# Redesigning a minibinder against a bacterial YokE-like PH domain

The binder covered a patch on a bacterial YokE-like PH domain-containing protein where a long loop lies beside helical segments and a strand. Leucines and phenylalanines make much of this surface hydrophobic, and charged side chains are scattered among them.

Target sequence: MGNEVLEFAAAIGARDLKSCLEGTRLEGLFKGRNYFLLDKSTYLIVKTSPGAGEARWGLGKDFVGVFDLLTQKAGTYFFVALASKHSGWVLSRRELADMIADGSLSFSEDHLEYRLTRHDLDDSSRFESIAEFLQKITPALETAPAPLPPPGSA

Starting binder, 64 residues: MKIEDMTEDEKADFALDIYDEYKGNPDEANPKSESAFSYIRRKLKKAGVDKYEDFLRALLRYFQ

Backbone model:
């Protein structure tokens, strides 16, 4: 079976954060190939479900905190629950924060991760193609904070 | 330690030294595989750093 996460990332032109840090003092900071940079300040967490049983997607608590920090002043991130290399569900930073705050997500104390199932994933988050994925993230990108212009640029 | 007096570079260096320690420790005996971020947060708290987010942010500024 191919790596659906890496094929999805390649299709949208996202860079693997683990690969970005190879050869630096930060090498190995991201252990899995599930964390990506789409552009200068847009990050993705991309997960697949196990091949057997009820579909579920794991989201580590530490990584939610990391991407909250990375996007605190500018930019945003999305969580992508893949059904295939070109289909799945995408949740914005805001949507994840709301789900965590209202206690709707299962949490595994053994793995320190939130566990999403099909019941957590609304049809409004569904994409069936790369083009639809890009359409679905556009509103959140347009509302992300932008750097202020320098004072003398008017 | 005067946390409010550390520069961004000093915070990053402090967090990087902790990450170097993490990389030098085998985790083959750890059944739950503590993440680097969890390890750094825990060590910062042990060192008396209350606002560990400032140190993690300084470490992660490569992406900002």
């Amino acid at each position: 079976m191919g790596n659906e996460v890496l094929e999805f990332a390649a299709a949208i032109g996202a860079r693997d954060l683990k690969s970005c840090l190879e050869g630096t003092r930060l090498e190995g900071l991201f252990k899995g190939r599930n964390y990506f940079l789409l552009d200068k300040s847009t990050y993705l967490i991309v997960k697949t479900s196990p091949g057997a049983g009820e579909a579920r997607w794991g989201l580590g608590k530490d990584f939610v905190g990391v991407f909250d920090l990375l996007t605190q002043k500018a930019g945003t991130y999305f969580f992508v629950a893949l059904a295939s290399k070109h289909s799945g569900w995408v949740l914005s930073r805001r949507e994840l924060a709301d789900m965590i705050a209202d206690g709707s997500l299962s949490f595994s104390e053994d793995h320190l991760e939130y566990r999403l199932t099909r019941h957590d994933l609304d049809d409004s988050s569904r994409f069936e193609s790369i083009a639809e994925f890009l359409q679905k993230i556009t509103p959140a990108l347009e509302t992300a904070p932008a750097p202020l212009p320098p004072p003398g640029s008017a | 330690m005067k946390i409010e007096d550390m520069t961004e570079d000093e915070k990053a260096d402090f967090a990087l030294d902790i990450y170097d320690e993490y990389k030098g420790n085998p985790d083959e005996a750890n059944p739950k595989s503590e993440s680097a971020f969890s390890y750094i947060r825990r060590k910062l708290k042990k060192a008396g750093v209350d606002k560990y987010e400032d140190f993690l942010r300084a470490l992660l500024r490569y992406f900002q």

Helix 1 of the binder lay along the target loop running from Thr24 to Lys31. Helix 2 met the target's Leu29, Phe30, Asp62, Phe63 and Val66, while helix 3 reached target residues including Leu21, Leu69 and Leu70. Each round mutated the running best, initially this starting design. All structures and outcomes here are a model's predictions, unverified by experiment.

## Round 1: Lys23Asn and Asp27Tyr

Computationally, the binder carrying Lys23Asn and Asp27Tyr bound less well than the running best. Lys23, in helix 1, had hydrogen-bonded to the backbone of target Arg25, whereas the shorter asparagine made no lasting contact. Loop position 27 held no contact with either side chain, so the lost bond was the likelier cause.

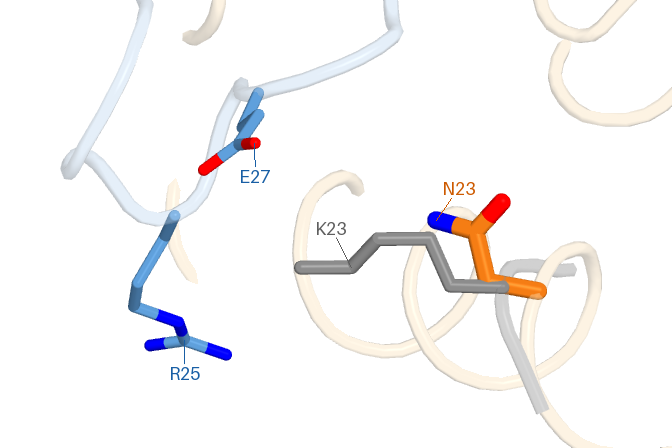
Lys23Asn near target Arg25 and Glu27, with the old side chain gray, the new one orange and target residues blue. These views use one predicted model apiece and draw its polar contacts as dashes; a bond that most other predictions lack is treated as absent in the text.

## Round 2: Asp20Phe and Lys23His

Asp20Phe with Lys23His amounted to a large downgrade in predicted binding. The model could not place this variant reliably. Both original helix 1 residues had held target Arg25, Asp20 by a salt bridge and Lys23 through the backbone. Phenylalanine cannot pair with a charge in that way, though either mutation may have contributed.

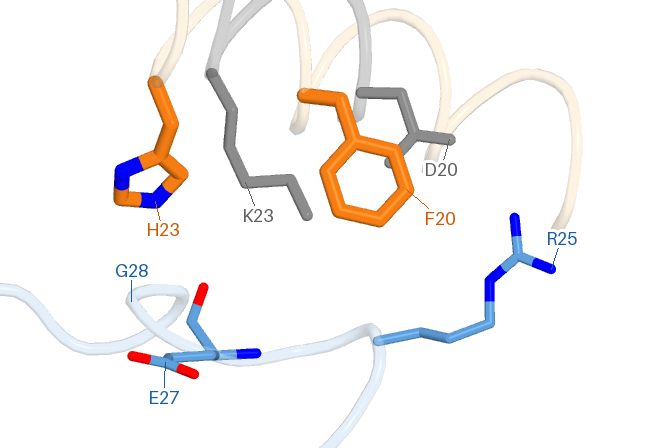
Lys23His and Asp20Phe beside target Arg25, Glu27 and Gly28.

## Round 3: Ala36Pro

The modelled grip of the Ala36Pro variant neither tightened nor loosened appreciably. Ala36, at the start of helix 2, had only grazed target Leu29. Proline, often tolerated in a helix's first turn, rested against target Leu29 and Lys31, but binder Phe63 lost its packing with target Tyr43. The starting design was retained.

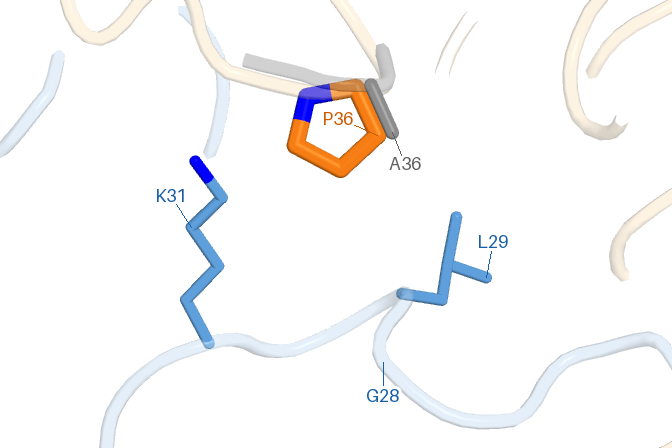
Ala36Pro next to target Gly28, Leu29 and Lys31.

## Round 4: Leu16Trp and Leu56Glu

The variant with Leu16Trp and Leu56Glu was expected to bind far more weakly than the running best. No dependable binding arrangement emerged. Leu16 in helix 1 had lain against target Arg25 and Leu26, and Leu56 in helix 3 against target Leu69. Tryptophan may have crowded the first site, or glutamate may have brought an unwelcome charge to the second.

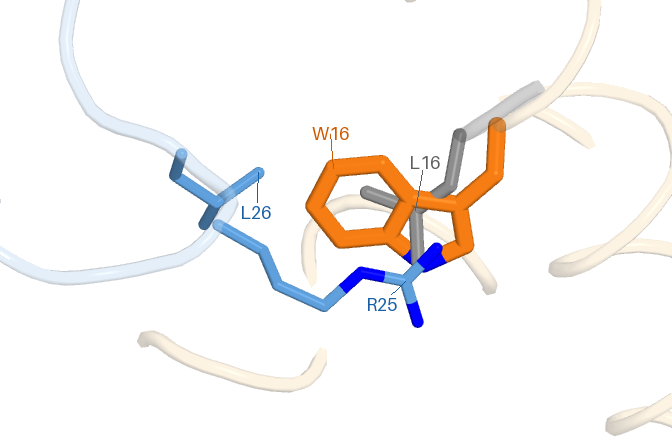
Leu16Trp by target Arg25 and Leu26.

## Round 5: Leu16Tyr

Predicted affinity for the Leu16Tyr variant went down. Tyrosine still touched target Arg25 and Leu26, and binder Tyr62 gained contact with target Thr24. However, binder Asp17 lost its salt bridge to target Arg25, and binder Phe63 its backbone hydrogen bond to target Tyr43. The larger ring may have shifted the binder's seating.

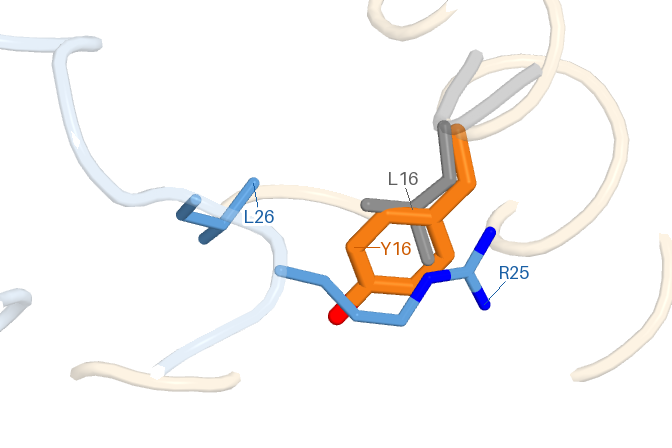
Leu16Tyr alongside target Arg25 and Leu26.

## Round 6: Asp13Glu and Tyr19Leu

The computed verdict on Asp13Glu with Tyr19Leu was beneficial, and this variant became the running best. In helix 1, Glu13 formed a salt bridge with target Arg25 that the shorter aspartate had not. Leu19 kept the tyrosine's packing against target Leu26 and Leu29 but gave up its hydrogen bonds to the loop backbone.

Elsewhere, binder Ser33, Ser35 and Ala36 gained contacts with target Lys31, Phe63 and Leu29, respectively, while binder Asp17 and Lys23 lost their bonds to target Arg25. Neither mutation was tested alone, so the credit belonged to the pair.

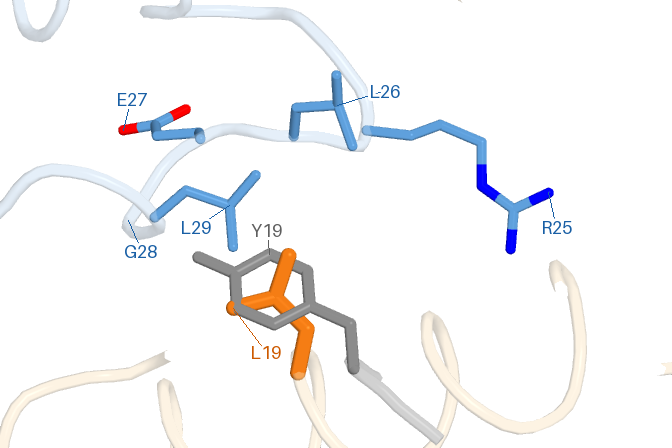
Tyr19Leu against the target loop from Arg25 to Leu29.

## Round 7: Ser35Trp and Phe63Val

In the model, the binder carrying Ser35Trp and Phe63Val bound comparably to the running best and was not kept. Tryptophan, in the loop before helix 2, added target Lys31 to the serine's contact with target Phe63. In helix 3, the small valine kept target Leu70 but lost target Leu21 and Leu26. Gains and losses may have cancelled.

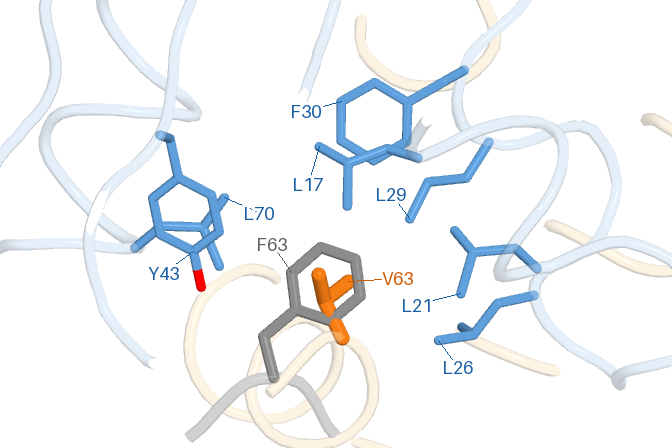
Binder Phe63Val amid target residues including Leu21, Leu26, Phe30 and Leu70.

## Round 8: Lys23Ile and Leu59Phe

Lys23Ile with Leu59Phe was a steep downgrade to computed binding. Lysine had only brushed the target loop in the running best, and isoleucine settled against target Gly28. Phe59, in helix 3, touched target Leu26 and Leu29 just as leucine had. Binder Ser33 lost its hydrogen bond to target Lys31, but the contacts hardly explained so large a fall.

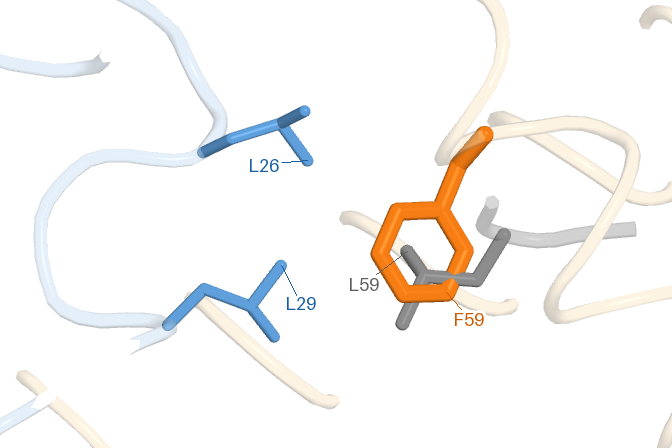
Leu59Phe facing target Leu26 and Leu29.

## Round 9: Phe63Met

The predicted grip of the Phe63Met variant tightened, making it the running best. Methionine kept the phenylalanine's contacts with target Leu26 and Leu70, released target Leu21, and reached target Leu17 and Phe30. A flexible hydrophobic chain probably fitted this cluster better than a rigid ring.

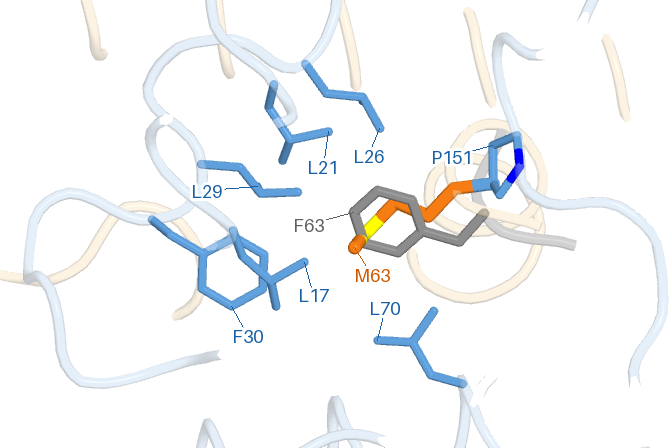
Binder Phe63Met among target residues including Leu17, Leu21, Leu26, Phe30 and Leu70.

## Round 10: Ala47Leu

The Ala47Leu variant was expected to bind on par with the running best, which stayed in place. Neither side chain at this helix 2 position engaged the target. Binder Glu28 and Glu34 gained backbone hydrogen bonds to target Lys31, without evident benefit.

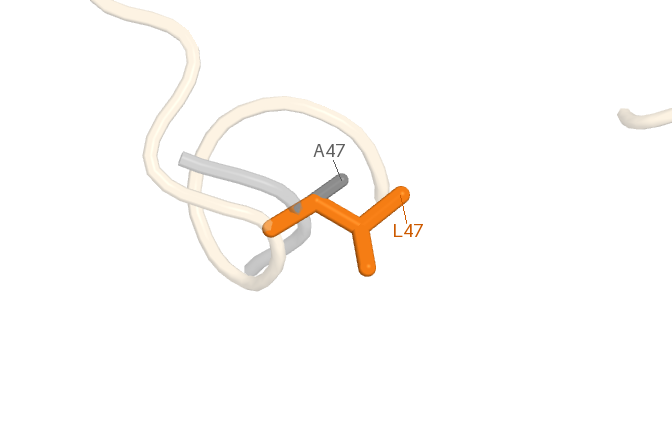
Ala47Leu, with no target residue near enough to be drawn.

## Round 11: Tyr22His, Ala36Leu and Phe37Asn

Predicted affinity fell sharply with Tyr22His, Ala36Leu and Phe37Asn. The model found no convincing complex. Binder Tyr22 had lightly touched target Gly28 and Lys31, and Ala36 had rested on target Leu29. Phe37, in helix 2, had nestled among target Leu29, Phe30, Phe63 and Val66. Replacing that ring with a small polar group was the most plausible cause, though it was not isolated.

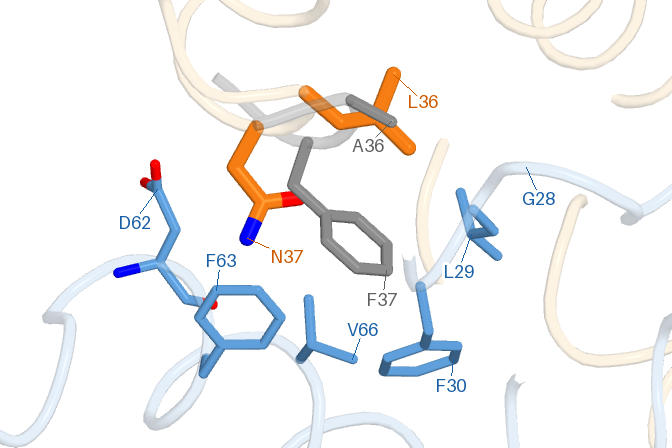
Phe37Asn and Ala36Leu, laid onto the earlier design's pose, near target Leu29, Phe30, Phe63 and Val66.

## Round 12: Glu28Gln and Ala29Asn

Glu28Gln with Ala29Asn was judged inconsequential for predicted binding and was not carried forward. Binder position 28 only skimmed target Lys31, charged or not, and position 29 made no persistent contact. These loop side chains apparently contributed little.

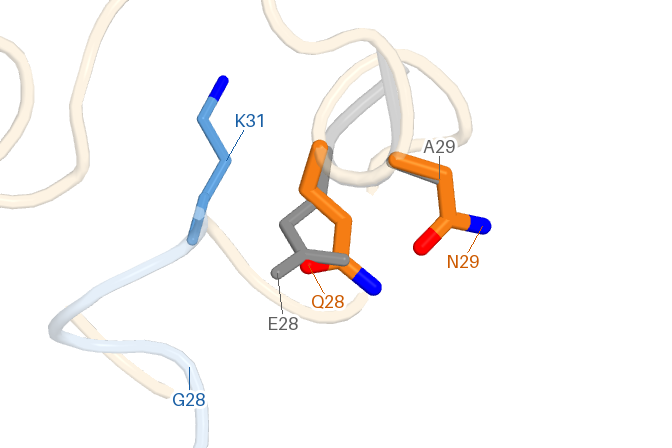
Glu28Gln and Ala29Asn near target Gly28 and Lys31.

## Round 13: Glu28Leu, Tyr62Arg and Met63Leu

Computationally, the binder carrying Glu28Leu, Tyr62Arg and Met63Leu compared favorably with the running best and replaced it. Leu28 hydrogen-bonded to target Lys31 through its backbone, something leucine's side chain could only have helped indirectly. In helix 3, Arg62 lay against target Leu26 as tyrosine had. Leu63 kept target Phe30 and gained Leu21, while leaving the target's Leu17, Leu26 and Leu70.

Binder Asp17 and Lys23 also regained their bonds to target Arg25, and binder Tyr22 packed against target Lys31. The loop may have been better held overall, but no single mutation could be credited.

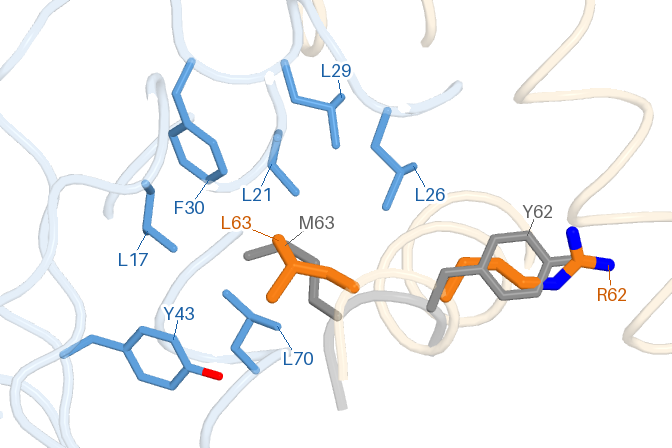
Met63Leu and Tyr62Arg beside target residues including Leu21, Leu26 and Phe30.

## Round 14: Lys23Leu

Lys23Leu was a major downgrade to predicted binding. Lysine had hydrogen-bonded to the backbone of target Arg25 and lain against target Glu27, whereas leucine touched only target Gly28. This single mutation suggested that the site favors a long, positively charged hydrogen-bond donor, consistent with the earlier asparagine, histidine and isoleucine variants.

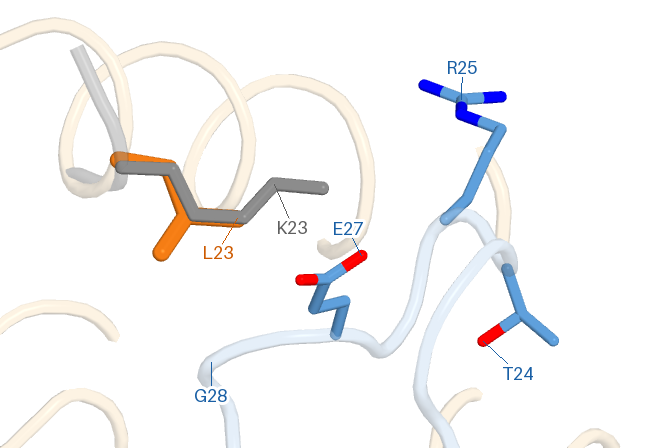
Lys23Leu by target Thr24, Arg25, Glu27 and Gly28.

## Round 15: Leu16Asp

The modelled grip of the Leu16Asp variant loosened drastically. Its position on the target became uncertain. Leucine had packed against target Arg25, and aspartate might have seemed a natural partner for that charge. It probably sacrificed nonpolar contact and crowded another acid among binder Glu13, Asp17 and Asp20. Together with the tyrosine result, this pointed to a medium-sized aliphatic residue.

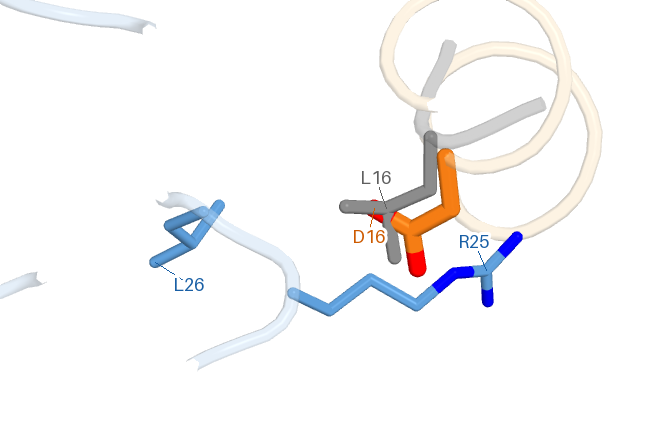
Leu16Asp, laid onto the earlier design's pose, near target Arg25 and Leu26.

## Round 16: Ser33Glu, Arg41Ile and Leu60Met

The variant with Ser33Glu, Arg41Ile and Leu60Met was expected to bind more weakly than the running best. Glu33 lost the loop serine's hydrogen bonds to target Lys31, and Ile41 in helix 2 could not maintain the salt bridge to target Asp62. In helix 3, Met60 kept target Leu70 but lost target Val66 and Leu69. Any of these losses could have mattered.

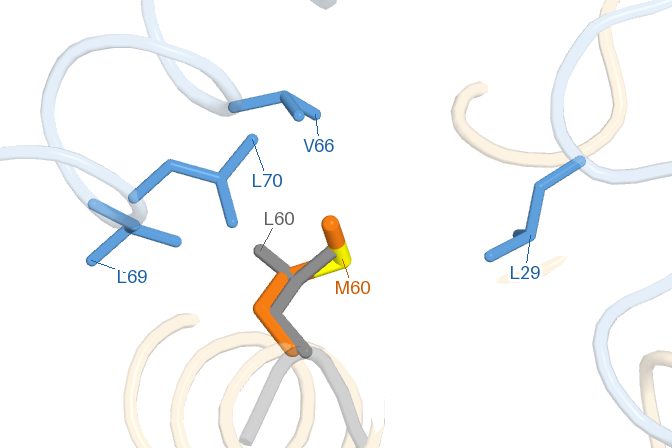
Leu60Met opposite target Leu29, Val66, Leu69 and Leu70.

## Round 17: Arg57Leu and Leu60Phe

Predicted affinity went down with Arg57Leu and Leu60Phe. In helix 3, Leu57 traded a hydrogen bond to target Gln72 for packing against target Leu69 and Gln72, while Phe60 kept the leucine's partners. Other packing appeared, but binder Leu63 lost target Phe30, and binder Gln64 lost target Leu70. The new side chains may have displaced the helix's end.

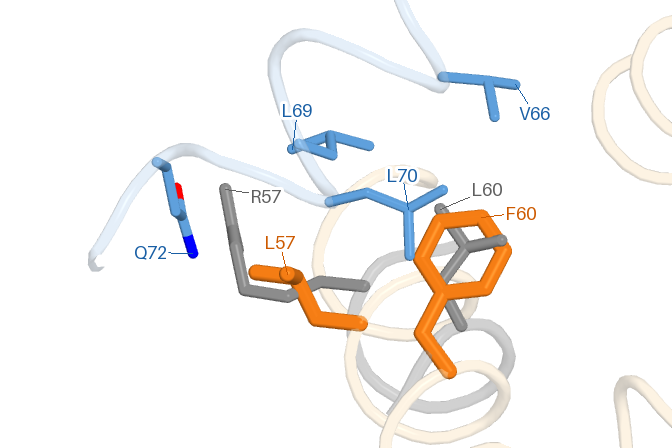
Leu60Phe and Arg57Leu against target Val66, Leu69, Leu70 and Gln72.

## Round 18: Lys23Trp and Phe37Thr

The computed verdict on Lys23Trp with Phe37Thr was strongly detrimental. The model offered no trustworthy pose. The pair removed both the lysine that held the target's Arg25 backbone and the ring that filled the patch around target Leu29 and Phe30, so their effects could not be separated.

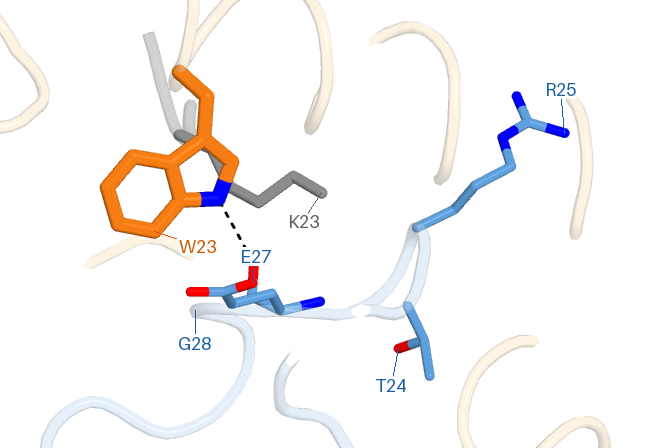
Lys23Trp near target Thr24, Arg25, Glu27 and Gly28.

## The resulting design

The best design came from round 13 and differed from the start by Asp13Glu, Tyr19Leu, Glu28Leu, Tyr62Arg and Phe63Leu. It was predicted to bind far better than the starting design, with a confidently modelled interface.

Final sequence: MKIEDMTEDEKAEFALDILDEYKGNPDLANPKSESAFSYIRRKLKKAGVDKYEDFLRALLRRLQ

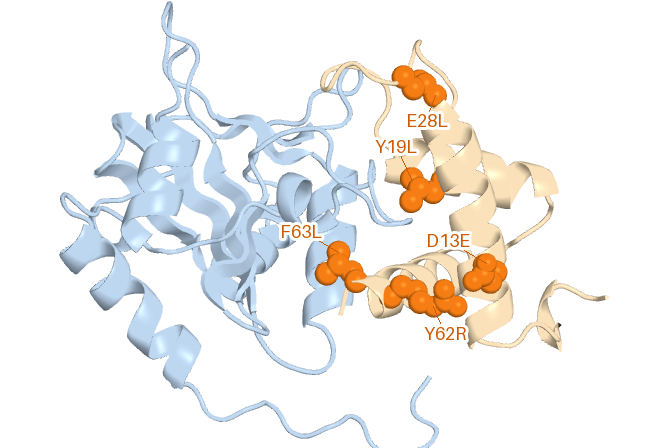
The final complex, with the target pale blue, the binder pale orange and side chains that differ from the start as orange spheres.

## What this target wants from a binder

The predictions favor a hydrophobic center: binder Phe37 against target Leu29, Phe30, Phe63 and Val66, supported by leucines at binder positions 19, 59 and 60. At binder position 63, methionine outperformed phenylalanine, and leucine served in the best combination.

Around that center, they favor acids at binder positions 13, 17 and 20 for target Arg25, with Leu16 packed alongside and Lys23 reaching the loop backbone. Binder Tyr22, Ser33 and the neighboring backbone held target Lys31, while binder Arg41 and Arg57 met target Asp62 and Gln72.

The clearest changes to avoid, each supported by single mutations, are replacing Lys23 with a hydrophobic residue and making Leu16 aromatic or acidic. Small polar residues at position 37 and larger ones than leucine at 59 or 60 also accompanied weaker predicted binding, though only in combination with other mutations.